Engineer: This site mixes greasy helical surface with a loop rich in charges, so a binder has to cover hydrocarbon without stranding polar groups. The target is a DNA-binding protein from Paenibacillus, and the binder is a nanobody, numbered sequentially rather than by an antibody scheme.

Target: MLSRNELPNNLTAKNIHDFTNIKLRTVYDLMNKSPERGGIPDVFKIGKPLYAPRESFLRWWDEQQEVGRLHKTS

Starting nanobody: QVQLVESGGGLVQAGASLRLSCAASGSGASDLIGVIGWYRQAPGKQRELVAAIITLYDETNYADSVKGRFTISRDRAKNMVYLQMNSLKPEDTAVYYCNFKARRRGELYESWGQGTQVTVSS

Folding the sequences together gives this model.
Amino acid sequence: MLSRNELPNNLTAKNIHDFTNIKLRTVYDLMNKSPERGGIPDVFKIGKPLYAPRESFLRWWDEQQEVGRLHKTS
Amino acid sequence: QVQLVESGGGLVQAGASLRLSCAASGSGASDLIGVIGWYRQAPGKQRELVAAIITLYDETNYADSVKGRFTISRDRAKNMVYLQMNSLKPEDTAVYYCNFKARRRGELYESWGQGTQVTVSS
Repeated sequence: MLSRNELPNNLTAKNIHDFTNIKLRTVYDLMNKSPERGGIPDVFKIGKPLYAPRESFLRWWDEQQEVGRLHKTS
Repeated sequence: QVQLVESGGGLVQAGASLRLSCAASGSGASDLIGVIGWYRQAPGKQRELVAAIITLYDETNYADSVKGRFTISRDRAKNMVYLQMNSLKPEDTAVYYCNFKARRRGELYESWGQGTQVTVSS
């Protein structure tokens, strides 16, 4: 599994899939969804592929892990 | 804002099964990215987690007291979450609540249903 520092500065859907193990279809949906609805923020497009800046993706990813821990309190 | 409504509670004999349903609606309901959980509260006790599902992976977790008897599942297309409760015991008697938690843009979003009563007689 790649470390956070080994990620490219701008991540494709495949990069996110490989790092998180989230199904590729779901990653694509997350990249097309607004941040207010839980999507990955700051996604941009140059040509055909979508990209997420590493820092924006990592903040989003940390939030998902934090919420995953909330059900374990008590 | 996600709204949750539970159904499927009732009075049953020990050893019986019930299936609880939680319907999600409202703005953001088709995008339940976060943690969906079933909690229960018996009279005089604190509300406790029964089962949870982390929706990015469909990863499930269960309280030890219900492992092997209860199963959480979801139907993403219908925005439904289920709790299949088998081999029910009198100690499972409680109000069962559906819960959704998400963290978005640094803010915690949380929704609770109104609850559904499950009563298991001996």

Analyst: Every structure and binding effect here is a computed prediction, however plausible it looks.

Engineer: Is L56I, in CDR2, expected to keep, gain or lose binding?

Analyst: Likely to gain, so it becomes the current lead. Leucine and isoleucine both rest against the target's Ile22, Leu30 and Gln64. Branching nearer the backbone may suit this largely hydrophobic patch, but the unchanged partners do not explain the gain.

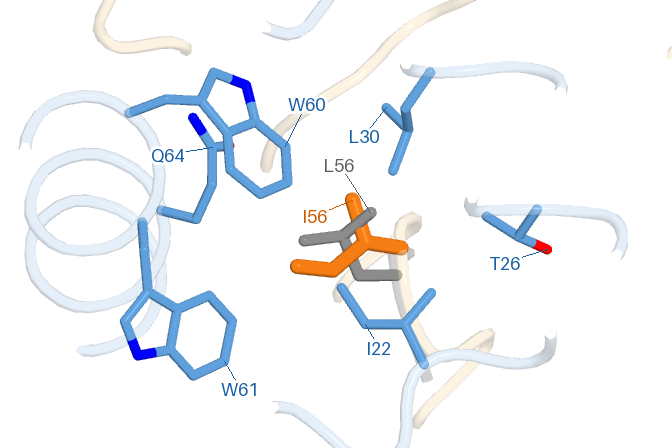
L56I near target Ile22, Leu30 and Gln64, with the old side chain gray, the new one orange and target residues blue. Dashes in these pictures mark polar contacts in a single prediction; the text goes by what most predictions agree on, which may be fewer bonds.

Engineer: True or false: R104S, in CDR3, would outperform the current lead.

Analyst: False, it is predicted to underperform. Arginine hydrogen-bonds to the backbone of target Glu36 and lies against Arg37 and Gly38. Serine bonds to the Pro35 backbone instead, but seems too short to cover that loop.

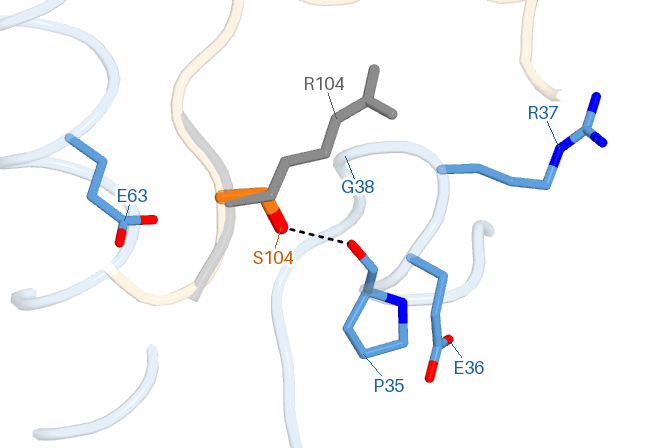
R104S beside target Pro35, Glu36, Arg37 and Gly38.

Engineer: True or false: Y57I in CDR2, together with R104V, would boost affinity.

Analyst: False, predicted affinity falls. Tyr57 bonds to the backbone of target Thr20 and contacts Ile22 and Trp61, whereas isoleucine only grazes Ile22. Val104 meets target Glu36 and Gly38 but gives up arginine's hydrogen bond. Either change could be responsible.

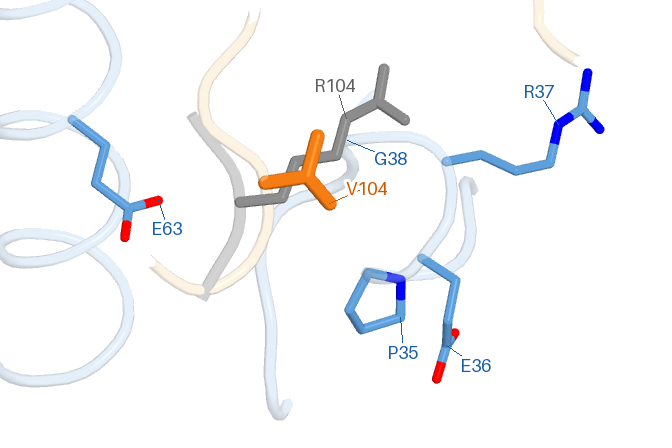
R104V beside target Glu36, Arg37 and Gly38.

Engineer: What is expected of binding with I54L, in CDR2?

Analyst: It likely holds level, and the current lead stays. Isoleucine touches target His71, while leucine touches Gly68. Trading one patch of helix for another apparently brings no advantage.

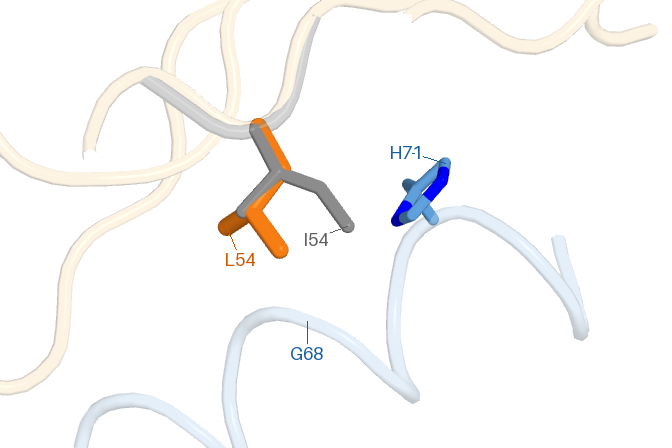
I54L near target Gly68 and His71.

Engineer: Would R105Y, in CDR3, beat the current lead?

Analyst: No, the two are predicted to tie. Arginine's salt bridge to target Glu36 gives way to a tyrosine ring against Pro35, and the backbone hydrogen bond to Glu63 survives. That salt bridge looks replaceable.

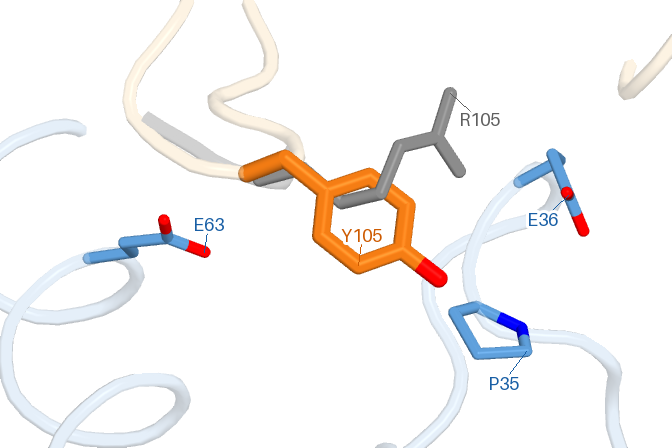
R105Y near target Pro35, Glu36 and Glu63.

Engineer: True or false: R105K would raise affinity.

Analyst: False, modelled affinity stays level, so we keep arginine. Lysine preserves the contact and salt bridge with target Glu36, although the backbone bond to Glu63 drops out. This position appears tolerant.

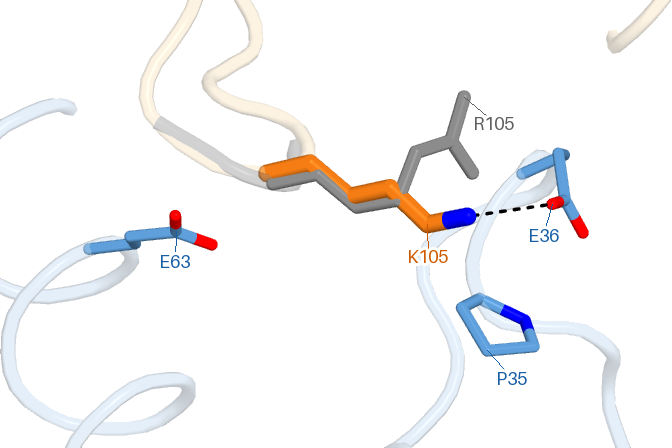
R105K near target Pro35, Glu36 and Glu63.

Engineer: Does D31Y in CDR1, paired with Y57N, keep, gain or lose binding?

Analyst: It likely loses a great deal. Asp31 forms salt bridges with target Lys33 and Arg37, which tyrosine cannot, and asparagine lacks the ring that Tyr57 sets against Ile22 and Trp61. The mutant has no reliable modelled placement, so its contacts are unknown and neither change can be singled out.

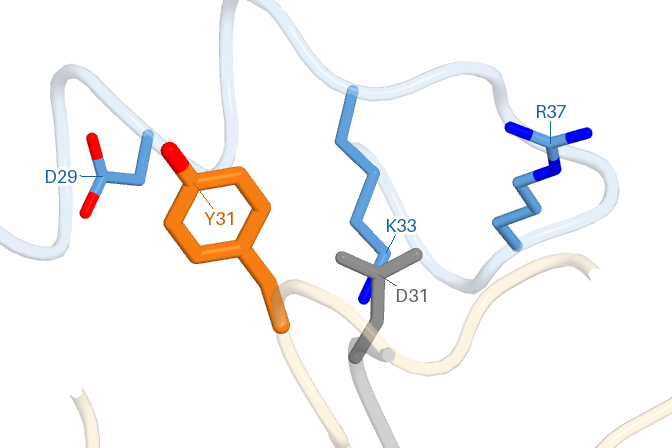
D31Y near target Asp29, Lys33 and Arg37.

Engineer: True or false: the R104W mutant would outdo the current lead.

Analyst: False, it is expected to do worse. Tryptophan lies against target Pro35 and Glu36 and bonds to the Pro35 backbone, abandoning arginine's hold on Arg37 and Gly38. Like serine, it shifts toward Pro35, which suggests that where the side chain lands matters more than bulk.

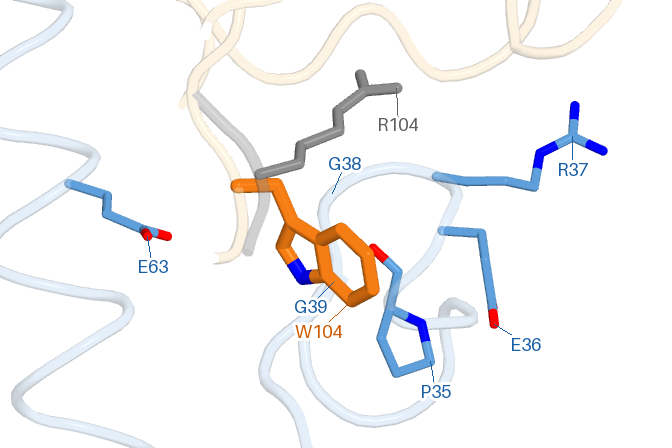
R104W beside target Pro35, Glu36, Arg37 and Gly38.

Engineer: Would G34I, in CDR1, lift affinity?

Analyst: No, predicted affinity drops sharply. Gly34 only brushes target Val67, and with isoleucine no dependable complex emerges. The spot may lack room for a side chain, or the loop may need glycine's backbone freedom.

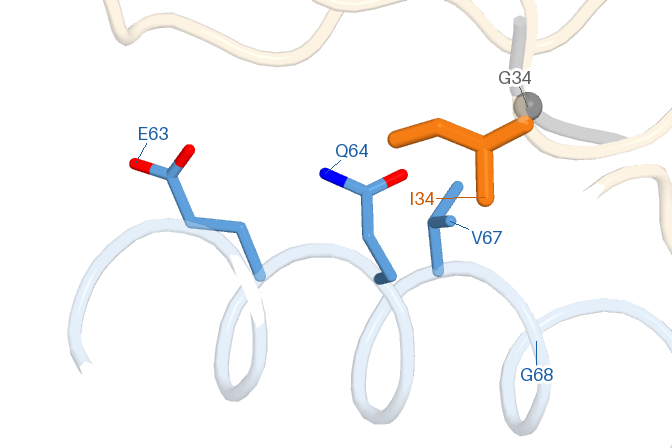
G34I overlaid on the earlier design's pose, near target Gln64, Val67 and Gly68.

Engineer: How should binding respond to I54F with R103L, in CDR3?

Analyst: A gain is likely, and this mutant becomes the current lead. Phe54 spans target Gln64, Gly68 and His71, where isoleucine reached only His71. Leu103 surrenders arginine's salt bridge with target Glu66, but still contacts Glu63 and Glu66 and adds Val67. The binder's Glu59 also pairs with target Lys72. Broader nonpolar coverage of the helix probably helps, though the credit cannot be divided.

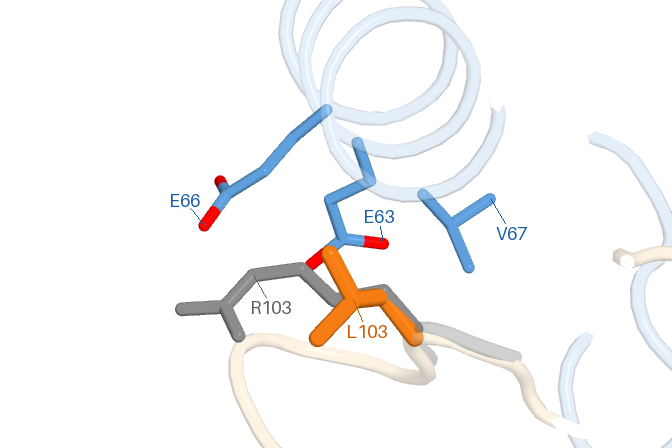
R103L against target Glu63, Glu66 and Val67.

Engineer: True or false: I33V, in CDR1, would surpass the current lead.

Analyst: True, it is predicted to bind better and takes over. Valine keeps isoleucine's partners, target Leu30, Lys33 and Gly38. A smaller side chain may settle more easily there, but the contacts offer no clear reason, and the binder's Asp31 even sits near the like charge of target Asp29.

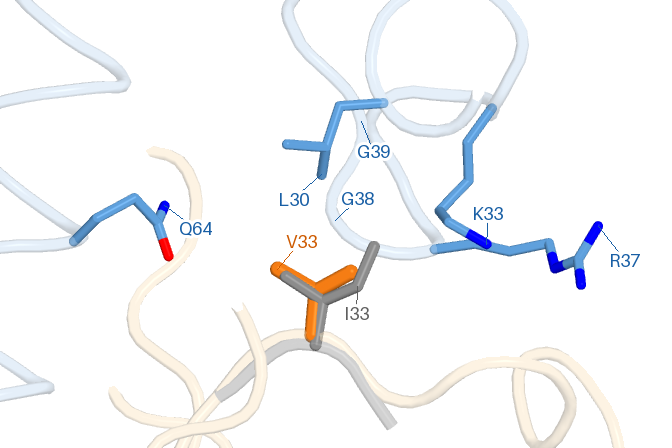
I33V among target Leu30, Lys33 and Gly38.

Engineer: True or false: L108R, in CDR3, would strengthen binding.

Analyst: False, computed affinity falls steeply. Leu108 scarcely reaches target Leu70, and the arginine mutant cannot be placed with confidence. So slight a contact does not account for the loss; an effect on the loop's shape is one possibility.

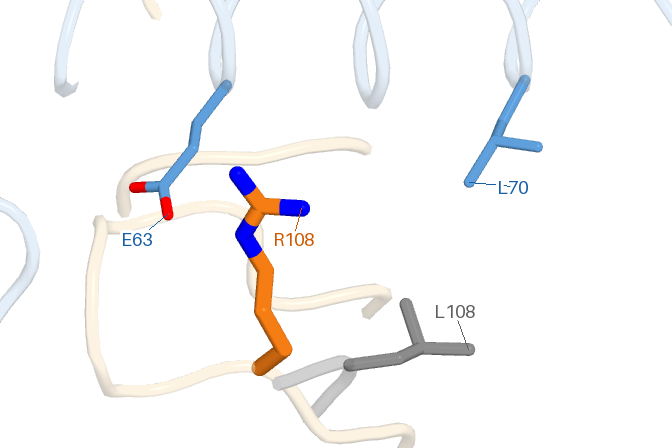
L108R overlaid on the earlier design's pose, near target Glu63 and Leu70.

Engineer: Is F54N expected to keep, gain or lose binding?

Analyst: Likely to lose. Phenylalanine covers target Gln64, Gly68 and His71, while asparagine makes no lasting contact, and the salt bridge from the binder's Glu59 to target Lys72 goes too. Glycine leaves an open patch on a helix, which a short polar group probably cannot fill.

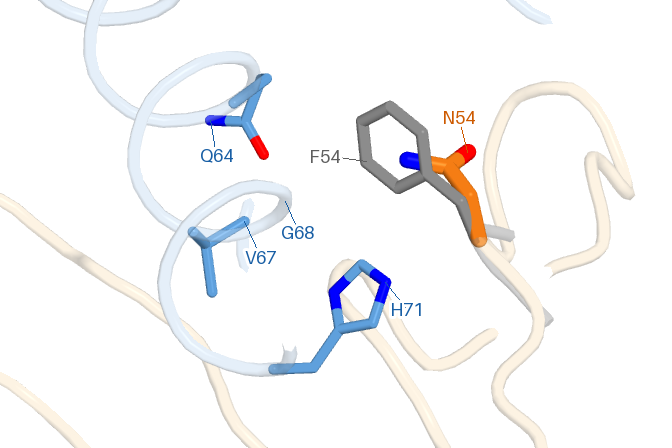
F54N near target Gln64, Gly68 and His71.

Engineer: Would A102S, in CDR3, do better than the current lead?

Analyst: No, it is predicted to do far worse. Ala102 makes only glancing contact with target Val67, and serine leaves the binding arrangement uncertain. A hydroxyl may be costly in nonpolar surroundings, but the contacts do not settle that.

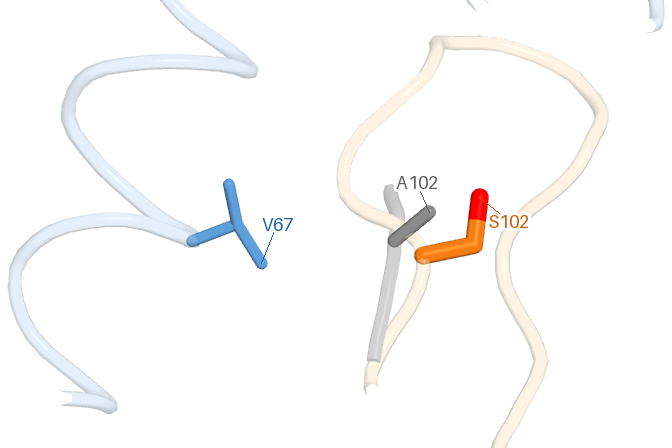
A102S overlaid on the earlier design's pose, near target Val67.

Engineer: True or false: S30F and D31R in CDR1, E59L in CDR2, and R105Y would together boost affinity.

Analyst: False, predicted affinity goes far down. Phe30 loses serine's hydrogen bond to target Arg37. Arg31 exchanges a salt bridge with target Lys33 for a backbone bond, bringing positive charge to a basic patch. Leu59 loses glutamate's contacts with target His71 and Lys72, while Tyr105 keeps the backbone bond to Glu63 and adds Pro35. R105Y alone was neutral in an earlier lead, so suspicion falls on the other changes collectively.

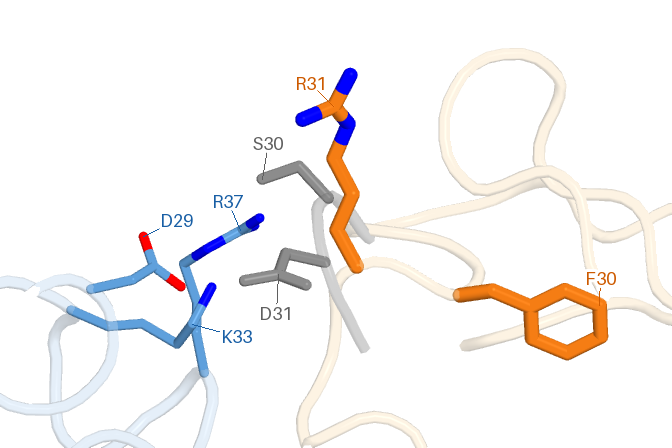
S30F and D31R near target Asp29, Lys33 and Arg37.

Engineer: What happens to binding with F54Q and I56L together?

Analyst: It likely weakens. Gln54 bonds to the backbone of target Gln64 but loses the ring's packing along the helix. Leu56 retains target Ile22, Leu30 and Gln64 and adds Trp60. Earlier single changes favored phenylalanine over a polar amide at 54 and isoleucine over leucine at 56, so both may contribute.

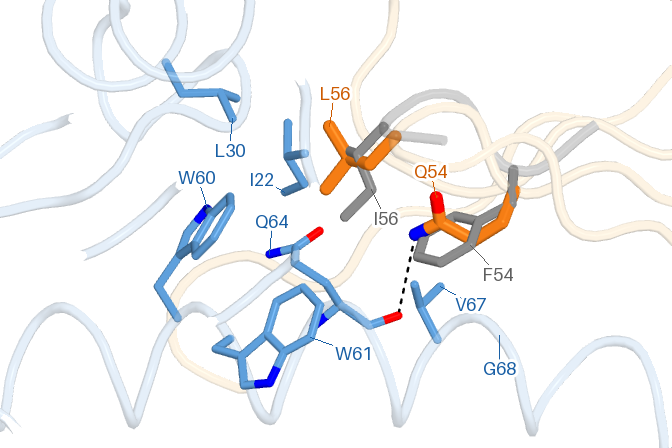
F54Q and I56L near target Ile22, Leu30, Trp60, Gln64 and Gly68.

Engineer: True or false: Y57L, with K101V, R104I and L108R in CDR3, would outperform the current lead.

Analyst: True in the predictions, and it becomes the current lead. Leu57 keeps target Ile22 but lets go of Thr20 and Trp61. At binder position 101, lysine against target Leu70 becomes valine against Val67. Ile104 loses a hydrogen bond yet still covers target Glu36 and Arg37, and Arg108, like leucine, hardly meets Leu70. Replacing long charged side chains at 101 and 104 may make burial cheaper, but no change is isolated here. L108R was very damaging alone, so its effect evidently depends on context.

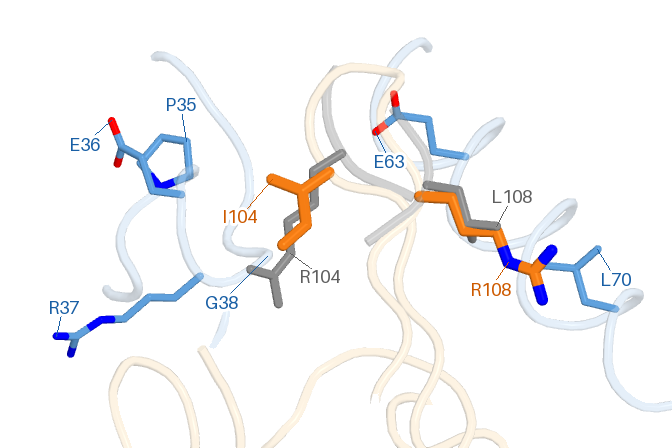
R104I and L108R near target Glu36, Arg37 and Leu70.

Engineer: Would F54T increase affinity?

Analyst: No, a large predicted drop leaves the current lead in place. Phenylalanine here rests on target Gln64 and Gly68, whereas threonine holds no stable contact, and the binder's Asn61 slips off target His71. Again, a small polar residue seems unable to cover the helix.

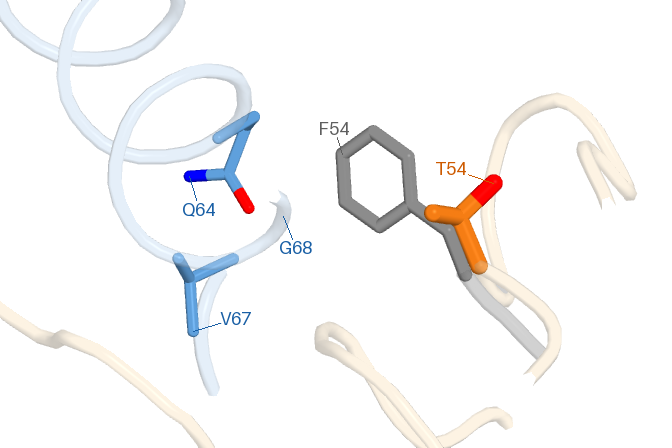
F54T near target Gln64, Val67 and Gly68.

Engineer: Which design is best overall, and what does this target want?

Analyst: The best carries I33V, I54F, L56I, Y57L, K101V, R103L, R104I and L108R. It is predicted to bind far better than the start, with a confidently modelled interface.

Final nanobody: QVQLVESGGGLVQAGASLRLSCAASGSGASDLVGVIGWYRQAPGKQRELVAAIFTILDETNYADSVKGRFTISRDRAKNMVYLQMNSLKPEDTAVYYCNFVALIRGERYESWGQGTQVTVSS

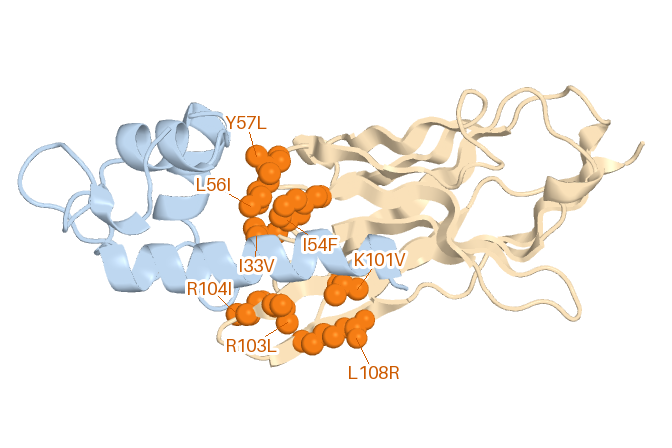
The final complex, with the target pale blue, the binder pale orange and side chains that differ from the start shown as orange spheres.

Analyst: The predictions favor nonpolar coverage of the target's helices. On the binder, that means phenylalanine at 54 over target Gln64 and Gly68, isoleucine at 56 against Ile22 and Leu30, and valine at 33 beside Leu30 and Lys33. The binder's Val35, Val101 and Leu103 gather around target Val67, although the latter two, like Leu57, are supported only in combinations.

Binder position 104 appears to need a side chain reaching target Arg37, as arginine and isoleucine do. Position 105 accepts arginine, lysine or tyrosine, and in the final design its backbone and that of Gly106 bond to target Glu63.

The predictions also favor keeping the binder's Gly34 and Ala102 despite their slight contacts, and more tentatively Asp31 near target Lys33. They argue against polar residues at 54, serine or tryptophan at 104, and arginine at 108 without its accompanying changes.